# Nanobody substitutions at a helical surface of ZapA

The nanobody covered a patch of the gammaproteobacterial cell division protein ZapA made of two helices and a short loop. One helix offered a run of mostly charged and polar side chains, while the loop and the other helix added nonpolar groups beside further charges. All structures and outcomes here were computed, so each change in binding is a prediction rather than a measurement.

Target sequence: MFESLKSLWKKETRPPEDYDEQSRVLAGEIARLEDELQGNPGNGEIQKALMLTYNRALSVYAKSQTHRQEIDSLFVRIDELRNVIRRNI

Starting nanobody (VHH): QVQLQESGGGLVQAGGSLRLSCTTSGLTSSISRLSWFRQAPGEEREFVGAIDLSSGSTDYADSVKGRFTISRDNAKNTFYLQMNSLKTEDTAVYYCAAKNKGNRRLFGGARYWGQGTQVTVSS

Structure prediction before any mutation:
Amino acid sequence: MFESLKSLWKKETRPPEDYDEQSRVLAGEIARLEDELQGNPGNGEIQKALMLTYNRALSVYAKSQTHRQEIDSLFVRIDELRNVIRRNI
Amino acid sequence: QVQLQESGGGLVQAGGSLRLSCTTSGLTSSISRLSWFRQAPGEEREFVGAIDLSSGSTDYADSVKGRFTISRDNAKNTFYLQMNSLKTEDTAVYYCAAKNKGNRRLFGGARYWGQGTQVTVSS
């Protein structure tokens, strides 16, 4: 009985959203943007979209059982993208 | 190890259709994504479309969406690009590529490329 009440308190602090599904969608969008950037690495619009999507993925992956282990690789790719952006000044 | 070979390129009139093939060998379970790119003379290589091997989901560049379709025949180890309603701006060398599942690099990861096949669309 008391374990159920503790569970209810934790429910109140979490959105009902499916973070695993959200992570899957973001991973697909990242893969597409990375492919587009591969062909045109100096494109500022693609660079901006990819950086925004990486940042969204960091917060969503942290809440995902299926993608939380991918966070370290996101940090590496974010750092590489920052280097690409700096090199093209 | 991983080898990719494109075929099916040629000369075609605008409005026509052409099907490119990419024969694959040595694909390991670590390969997660097969893609088509194209490059016109004096231009950077441009993304065309891709298929995710685990989900089967496809992605296309906006410039080809609705005209190009990606499919696979696993029995033949072959990956296709069906190109319909071709335009002169589709003229390019077309490359197939394969990408590792665990790629942790933006540019320097293990991505494998074919040698390319020429597609020329005349008006």

Residues were numbered sequentially along each chain, not by an antibody scheme. In the starting model, the binder's CDR1, CDR2 and framework lay along target residues Ala31 to Gly39, and its CDR3 reached across to target Pro41, Ser73, Glu80, Leu81 and Val84. Each step made one or two substitutions in the binder and was compared with the working design, the best up to that point.

## CDR2 and CDR3 across the two helices

Step 1 combined p.Ala50Leu in CDR2 with p.Arg104Thr in CDR3, and the result ranked higher. Ala50 had only grazed target Asp35, whereas the longer leucine packed against target Ala31 and Arg32. Thr104 kept the contact that arginine had made with target Ser73. Binder Arg33 gained a salt bridge to target Glu34, and binder Leu106 lost contact with target Leu37. Better filling at position 50 was a plausible cause, but neither substitution was tested alone. Both entered the working design.

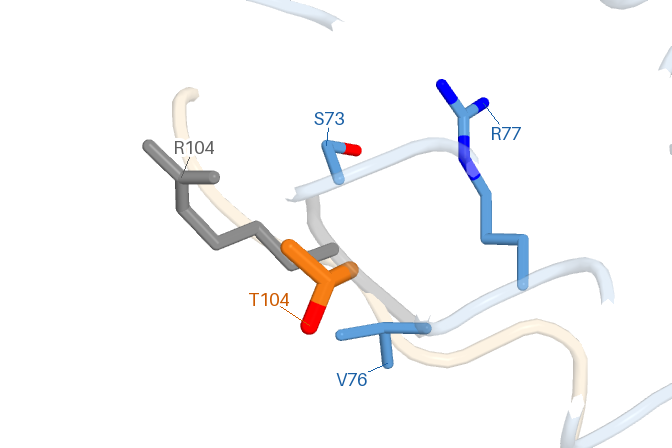
The p.Arg104Thr substitution near target Ser73, Val76 and Arg77, with the old side chain in gray, the new one in orange and target residues in blue. Each close-up shows one of several predicted models, with close polar atoms joined by dashes; the text counts only contacts that most of the models share.

In step 2, p.Arg111Tyr in CDR3 was expected to help. Arginine had formed a salt bridge with target Asp35 and rested against target Gln38. Tyrosine hydrogen-bonded to Asp35 and packed against both residues, suggesting that a ring with a polar tip suited this spot better than a flexible positive charge. It was carried forward.

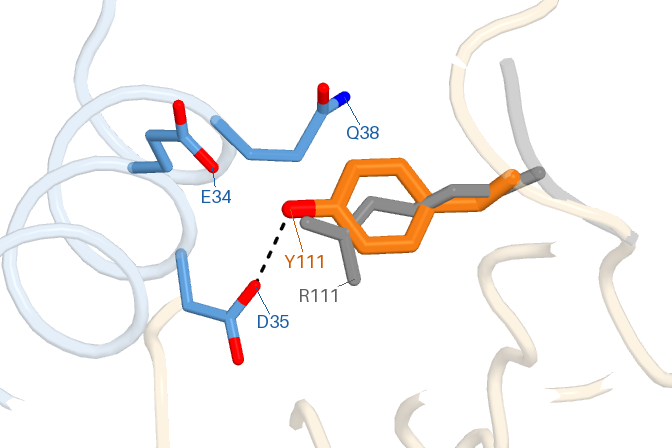
The p.Arg111Tyr substitution beside target Glu34, Asp35 and Gln38.

Step 3, p.Phe107Met in CDR3, left the ranking about level. Phenylalanine had covered target Leu37, Pro41 and Val84. Methionine kept the first two and exchanged Val84 for Gln38, while binder Arg33 stopped packing against target Asp35. This nonpolar patch apparently did not require an aromatic ring. The working design kept Phe107.

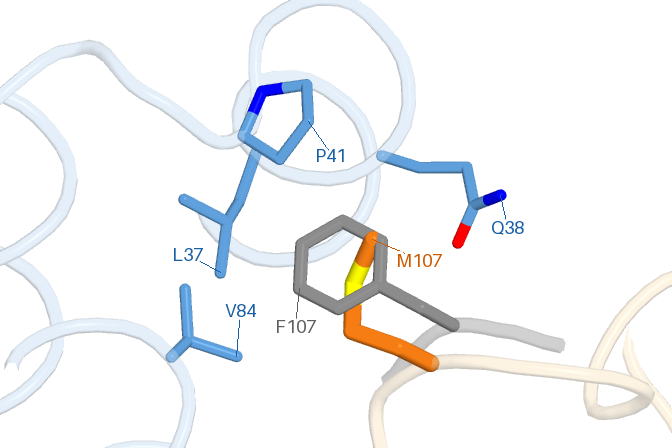
The p.Phe107Met substitution among target Leu37, Gln38, Pro41 and Val84.

With p.Leu50Gly and the CDR3 substitution p.Arg105Lys, step 4 ranked far lower. Glycine gave up leucine's packing against target Ala31 and Arg32, and lysine lost arginine's faint contact with target Glu80. Binder Lys99 replaced binder Arg33 in the salt bridge to target Glu34, and binder Leu106 lost its backbone hydrogen bond to Glu80. Removing the side chain at position 50 seemed the likelier cause, although the pairing left this open. Neither was kept.

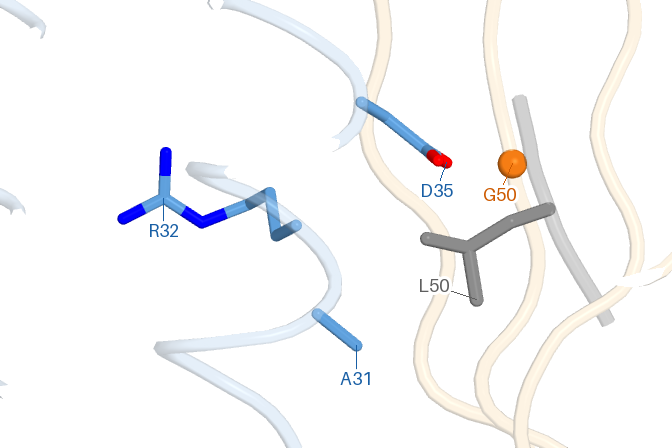
The p.Leu50Gly substitution opposite target Ala31, Arg32 and Asp35.

## Around target Asp35

Step 5 paired p.Arg105Gln with p.Tyr111Phe and was expected to hurt. Gln105 only brushed target Arg77 and Glu80, so that position stayed peripheral. Phe111 still packed against target Asp35 and Gln38 but had no hydroxyl to bond with Asp35. New framework contacts with target Gly39 and Asn40 did not compensate. The missing hydrogen bond may have explained the decline, though the charge lost at position 105 could have contributed. The pair was dropped.

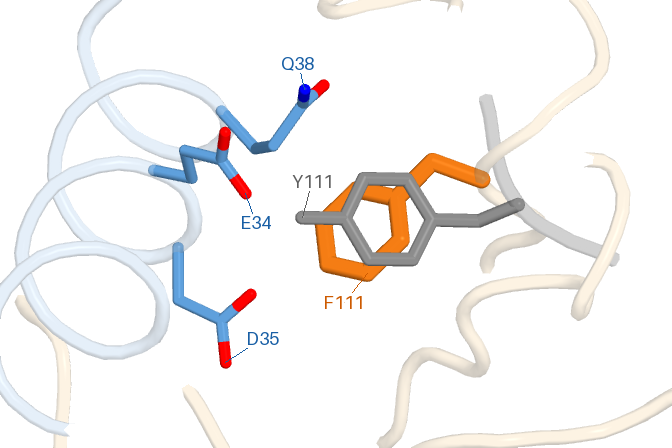
The p.Tyr111Phe substitution next to target Glu34, Asp35 and Gln38.

The design from step 6, carrying p.Phe107Asn and p.Tyr111Ser, ranked much lower. It could not be placed reliably on the target, so its contacts were unknown. Smaller polar groups had replaced both the ring over target Leu37, Pro41 and Val84 and the ring against target Asp35 and Gln38. Lost packing was a reasonable explanation, but it could not be assigned to one site. Both rings stayed in the working design.

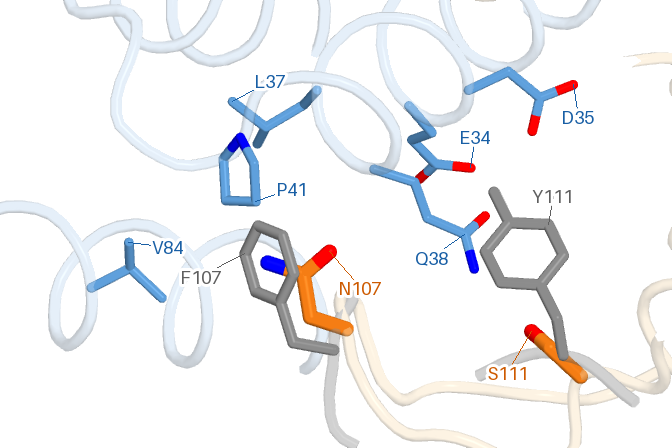
The p.Phe107Asn and p.Tyr111Ser substitutions, with target Asp35, Leu37, Gln38, Pro41 and Val84.

In step 7, p.Ser35Ala in CDR1 was expected to hurt severely. Binder Ser35 had hydrogen-bonded to target Asp35, and with alanine the model found no dependable binding position. Because only a hydroxyl had been removed, the result suggested that this bond was central, perhaps because a carboxylate covered by the binder needs polar partners in place of water. Serine was retained.

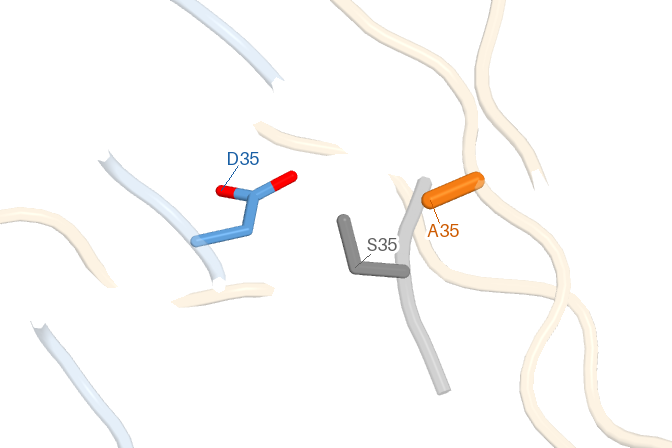
The p.Ser35Ala substitution in the binder, facing target Asp35.

## Contacts with target Ala31 and Glu34

Step 8 introduced p.Leu50Arg and, in CDR3, p.Leu106Phe, and it ranked far below the working design. Leu50 had packed against target Ala31 and Arg32. Leu106 had lain against target Glu34, Glu80 and Leu81, with a backbone hydrogen bond to Glu80. The variant's placement was too uncertain to give contacts. Charge repulsion from target Arg32, extra bulk at position 106, or both could have been responsible. Neither substitution was adopted.

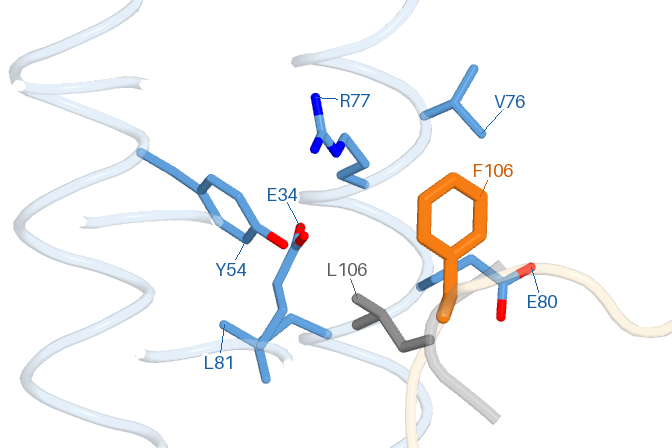
The p.Leu106Phe substitution near target Glu34, Tyr54, Arg77, Glu80 and Leu81.

A lower rank followed p.Arg33Thr in CDR1 in step 9. Arginine had packed against target Ala31 and Asp35 and formed salt bridges with both Glu34 and Asp35. Threonine, short and neutral, made only a marginal contact with Ala31. Binder Lys99 picked up a salt bridge to Glu34, but this apparently could not replace a side chain that engaged both acids. Arg33 remained.

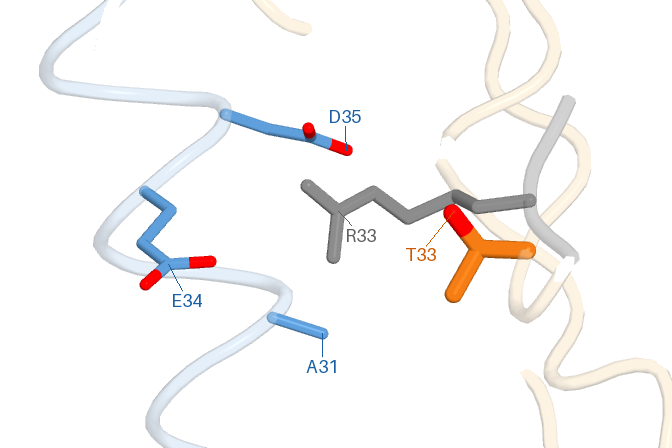
The p.Arg33Thr substitution beside target Ala31, Glu34 and Asp35.

Together, p.Arg33Gly and p.Leu50Ile in step 10 were expected to hurt greatly. No trustworthy model of the complex emerged. Glycine necessarily removed the salt bridges to target Glu34 and Asp35, and isoleucine, which branches nearer the backbone than leucine, may have fitted less well against target Ala31 and Arg32. The two effects could not be separated, and the pair was discarded.

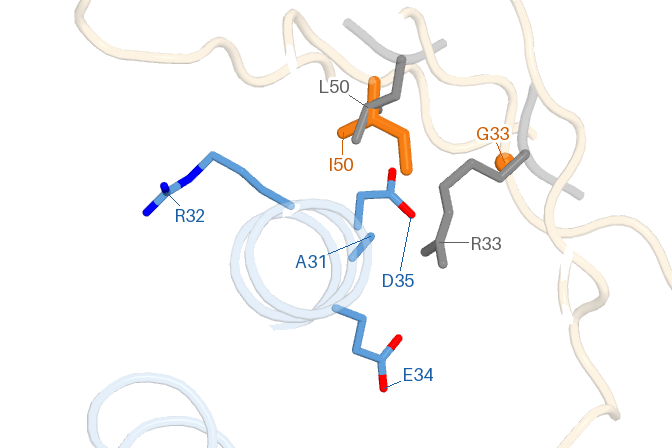
The p.Leu50Ile and p.Arg33Gly substitutions along target Ala31, Arg32, Glu34 and Asp35.

## CDR3 between the target loop and the Glu80 helix

Step 11 made p.Phe107Leu and p.Gly108Asn, and this design ranked higher. Leu107 covered target Leu37, Pro41 and Val84, as phenylalanine had, and position 108 had no consistent target contact before or after. Binder Leu106 regained contact with target Leu37, while binder Arg33 ceased packing against target Asp35. The smaller residue at 107 may have let its neighbour settle, or asparagine may have influenced the loop's shape; the contacts did not decide between them. Both joined the working design.

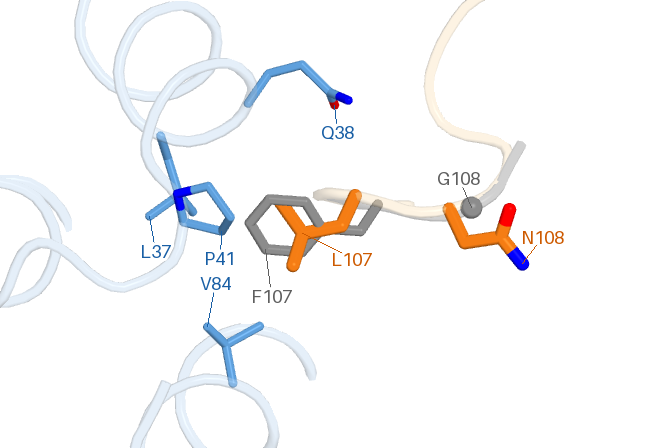
The p.Phe107Leu and p.Gly108Asn substitutions near target Leu37, Gln38, Pro41 and Val84.

The p.Asn103Lys substitution of step 12 was expected to hurt. Asparagine had made only fleeting contact with target Arg77, and lysine had no lasting partner. So small a difference in contacts did not explain the outcome, although a positive charge near Arg77 might have been unfavorable. Asn103 was kept.

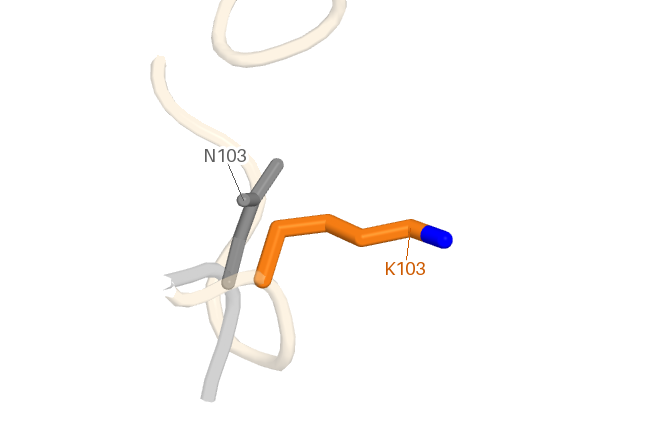
The p.Asn103Lys substitution, with no target residue near enough to be drawn.

Step 13 combined p.Leu106Tyr with the reversion p.Leu107Phe and ranked lower. Leu106 had packed against target Glu34, Leu37, Glu80 and Leu81, but tyrosine held none of these. Phe107 left target Leu37, Pro41 and Val84 for Glu80. Binder Thr104 also lost target Ser73 and Arg77, and binder Tyr111 no longer packed against target Asp35. The spread of losses suggested that CDR3 had shifted as a whole. Both leucines stayed.

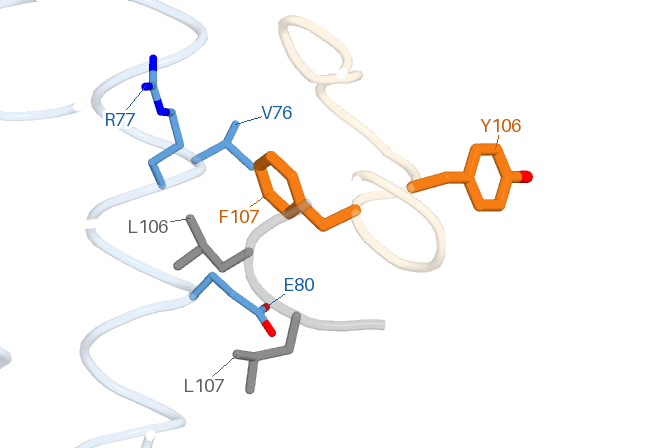
The p.Leu107Phe and p.Leu106Tyr substitutions with target Val76, Arg77 and Glu80, the old binder laid onto the new pose.

On its own, p.Leu106His in step 14 also ranked lower. Histidine made no stable contact where leucine had touched target Glu34, Leu37, Glu80 and Leu81. Further losses separated binder Leu50 from target Arg32, binder Thr104 from target Ser73, and binder Leu107 from target Pro41. A polar ring seemed poorly suited to the space between the helices, and its displacement may have loosened other contacts. It was not carried forward.

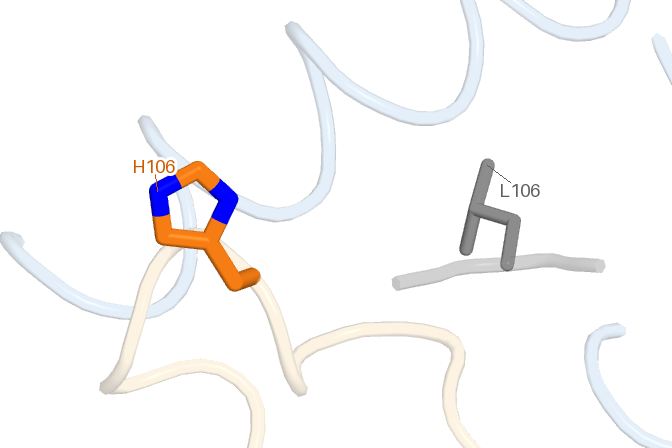
The p.Leu106His substitution, with the old binder laid onto the new pose and no target residue close enough to be drawn.

In step 15, p.Leu106Phe with p.Leu107Phe was expected to hurt. Phe106 kept all of leucine's partners and added target Leu50, and both phenylalanines made backbone hydrogen bonds to target Glu80. However, Phe107 lost target Leu37 and binder Thr104 lost target Arg77. These mixed changes did not clearly account for the decline, though adjacent rings may have crowded the loop. The working design was unchanged.

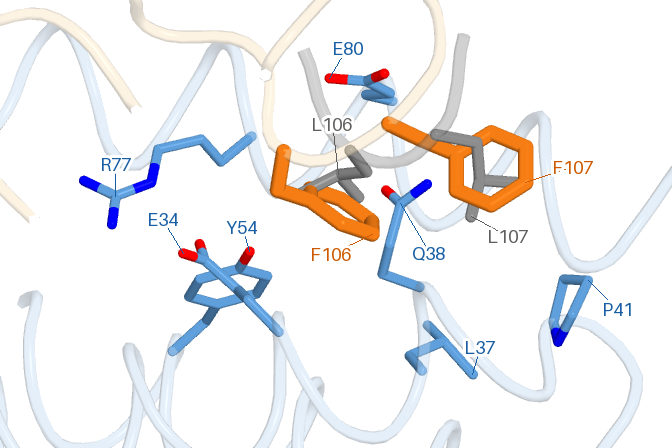
The p.Leu106Phe and p.Leu107Phe substitutions among target Glu34, Leu37, Pro41, Tyr54 and Glu80.

## CDR2 against target Ala31 and Arg32

Step 16, p.Leu50Trp, ranked far lower. Tryptophan preserved leucine's packing against target Ala31 and Arg32 and extended to target Gly28. Binder Lys99 gained a salt bridge to target Glu34, and binder Asn108 a backbone hydrogen bond to target Gln38. The added contacts offered no explanation for the drop; the large ring may have strained the fit. Leucine was retained.

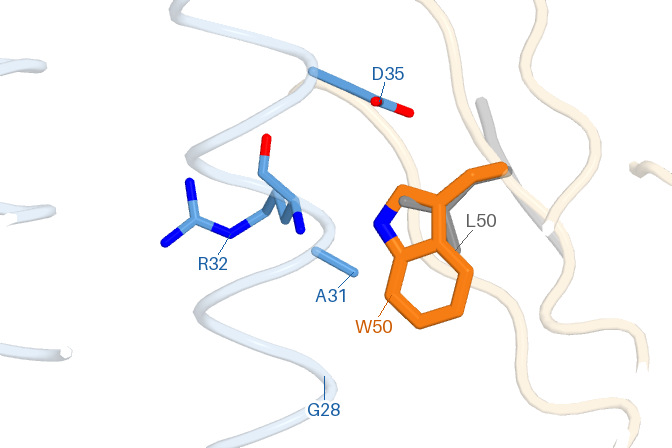
The p.Leu50Trp substitution against target Gly28, Ala31, Arg32 and Asp35.

## The whole interface

The best design overall came from step 11 and carried p.Ala50Leu, p.Arg104Thr, p.Phe107Leu, p.Gly108Asn and p.Arg111Tyr. It ranked far higher than the starting nanobody, and its interface was predicted with confidence.

Final nanobody: QVQLQESGGGLVQAGGSLRLSCTTSGLTSSISRLSWFRQAPGEEREFVGLIDLSSGSTDYADSVKGRFTISRDNAKNTFYLQMNSLKTEDTAVYYCAAKNKGNTRLLNGAYYWGQGTQVTVSS

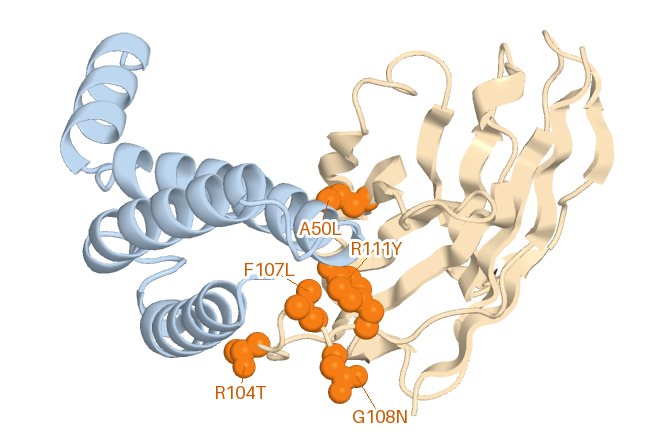
The final complex, with the target in pale blue, the binder in pale orange and side chains that differ from the start as orange spheres.

The predictions favored surrounding target Asp35 with polar partners from the binder: a hydroxyl at position 35, a tyrosine at 111 that also packed against target Gln38, and an arginine at 33 that also reached target Glu34. Binder Phe37 and Phe47 packed against the same helix, and binder Asp59 and Asp62 paired with target Arg32, though these four positions were never varied.

Elsewhere, the predictions favored medium-sized nonpolar side chains. Leucine suited binder position 50 against target Ala31 and Arg32, and position 106 between target Leu37 and Leu81. Position 107, over target Leu37, Pro41 and Val84, accepted leucine, phenylalanine or methionine, with leucine in the best design. Thr104 and Asn108 arrived only in pairs, so their own value remained uncertain.

On the same predictions, the substitutions to avoid were those that removed a polar partner of target Asp35, put tryptophan at binder position 50, or put histidine at 106 or lysine at 103. Glycine, arginine or isoleucine at 50, tyrosine or phenylalanine at 106, and asparagine at 107 were also suspect, though each was tried only alongside another substitution.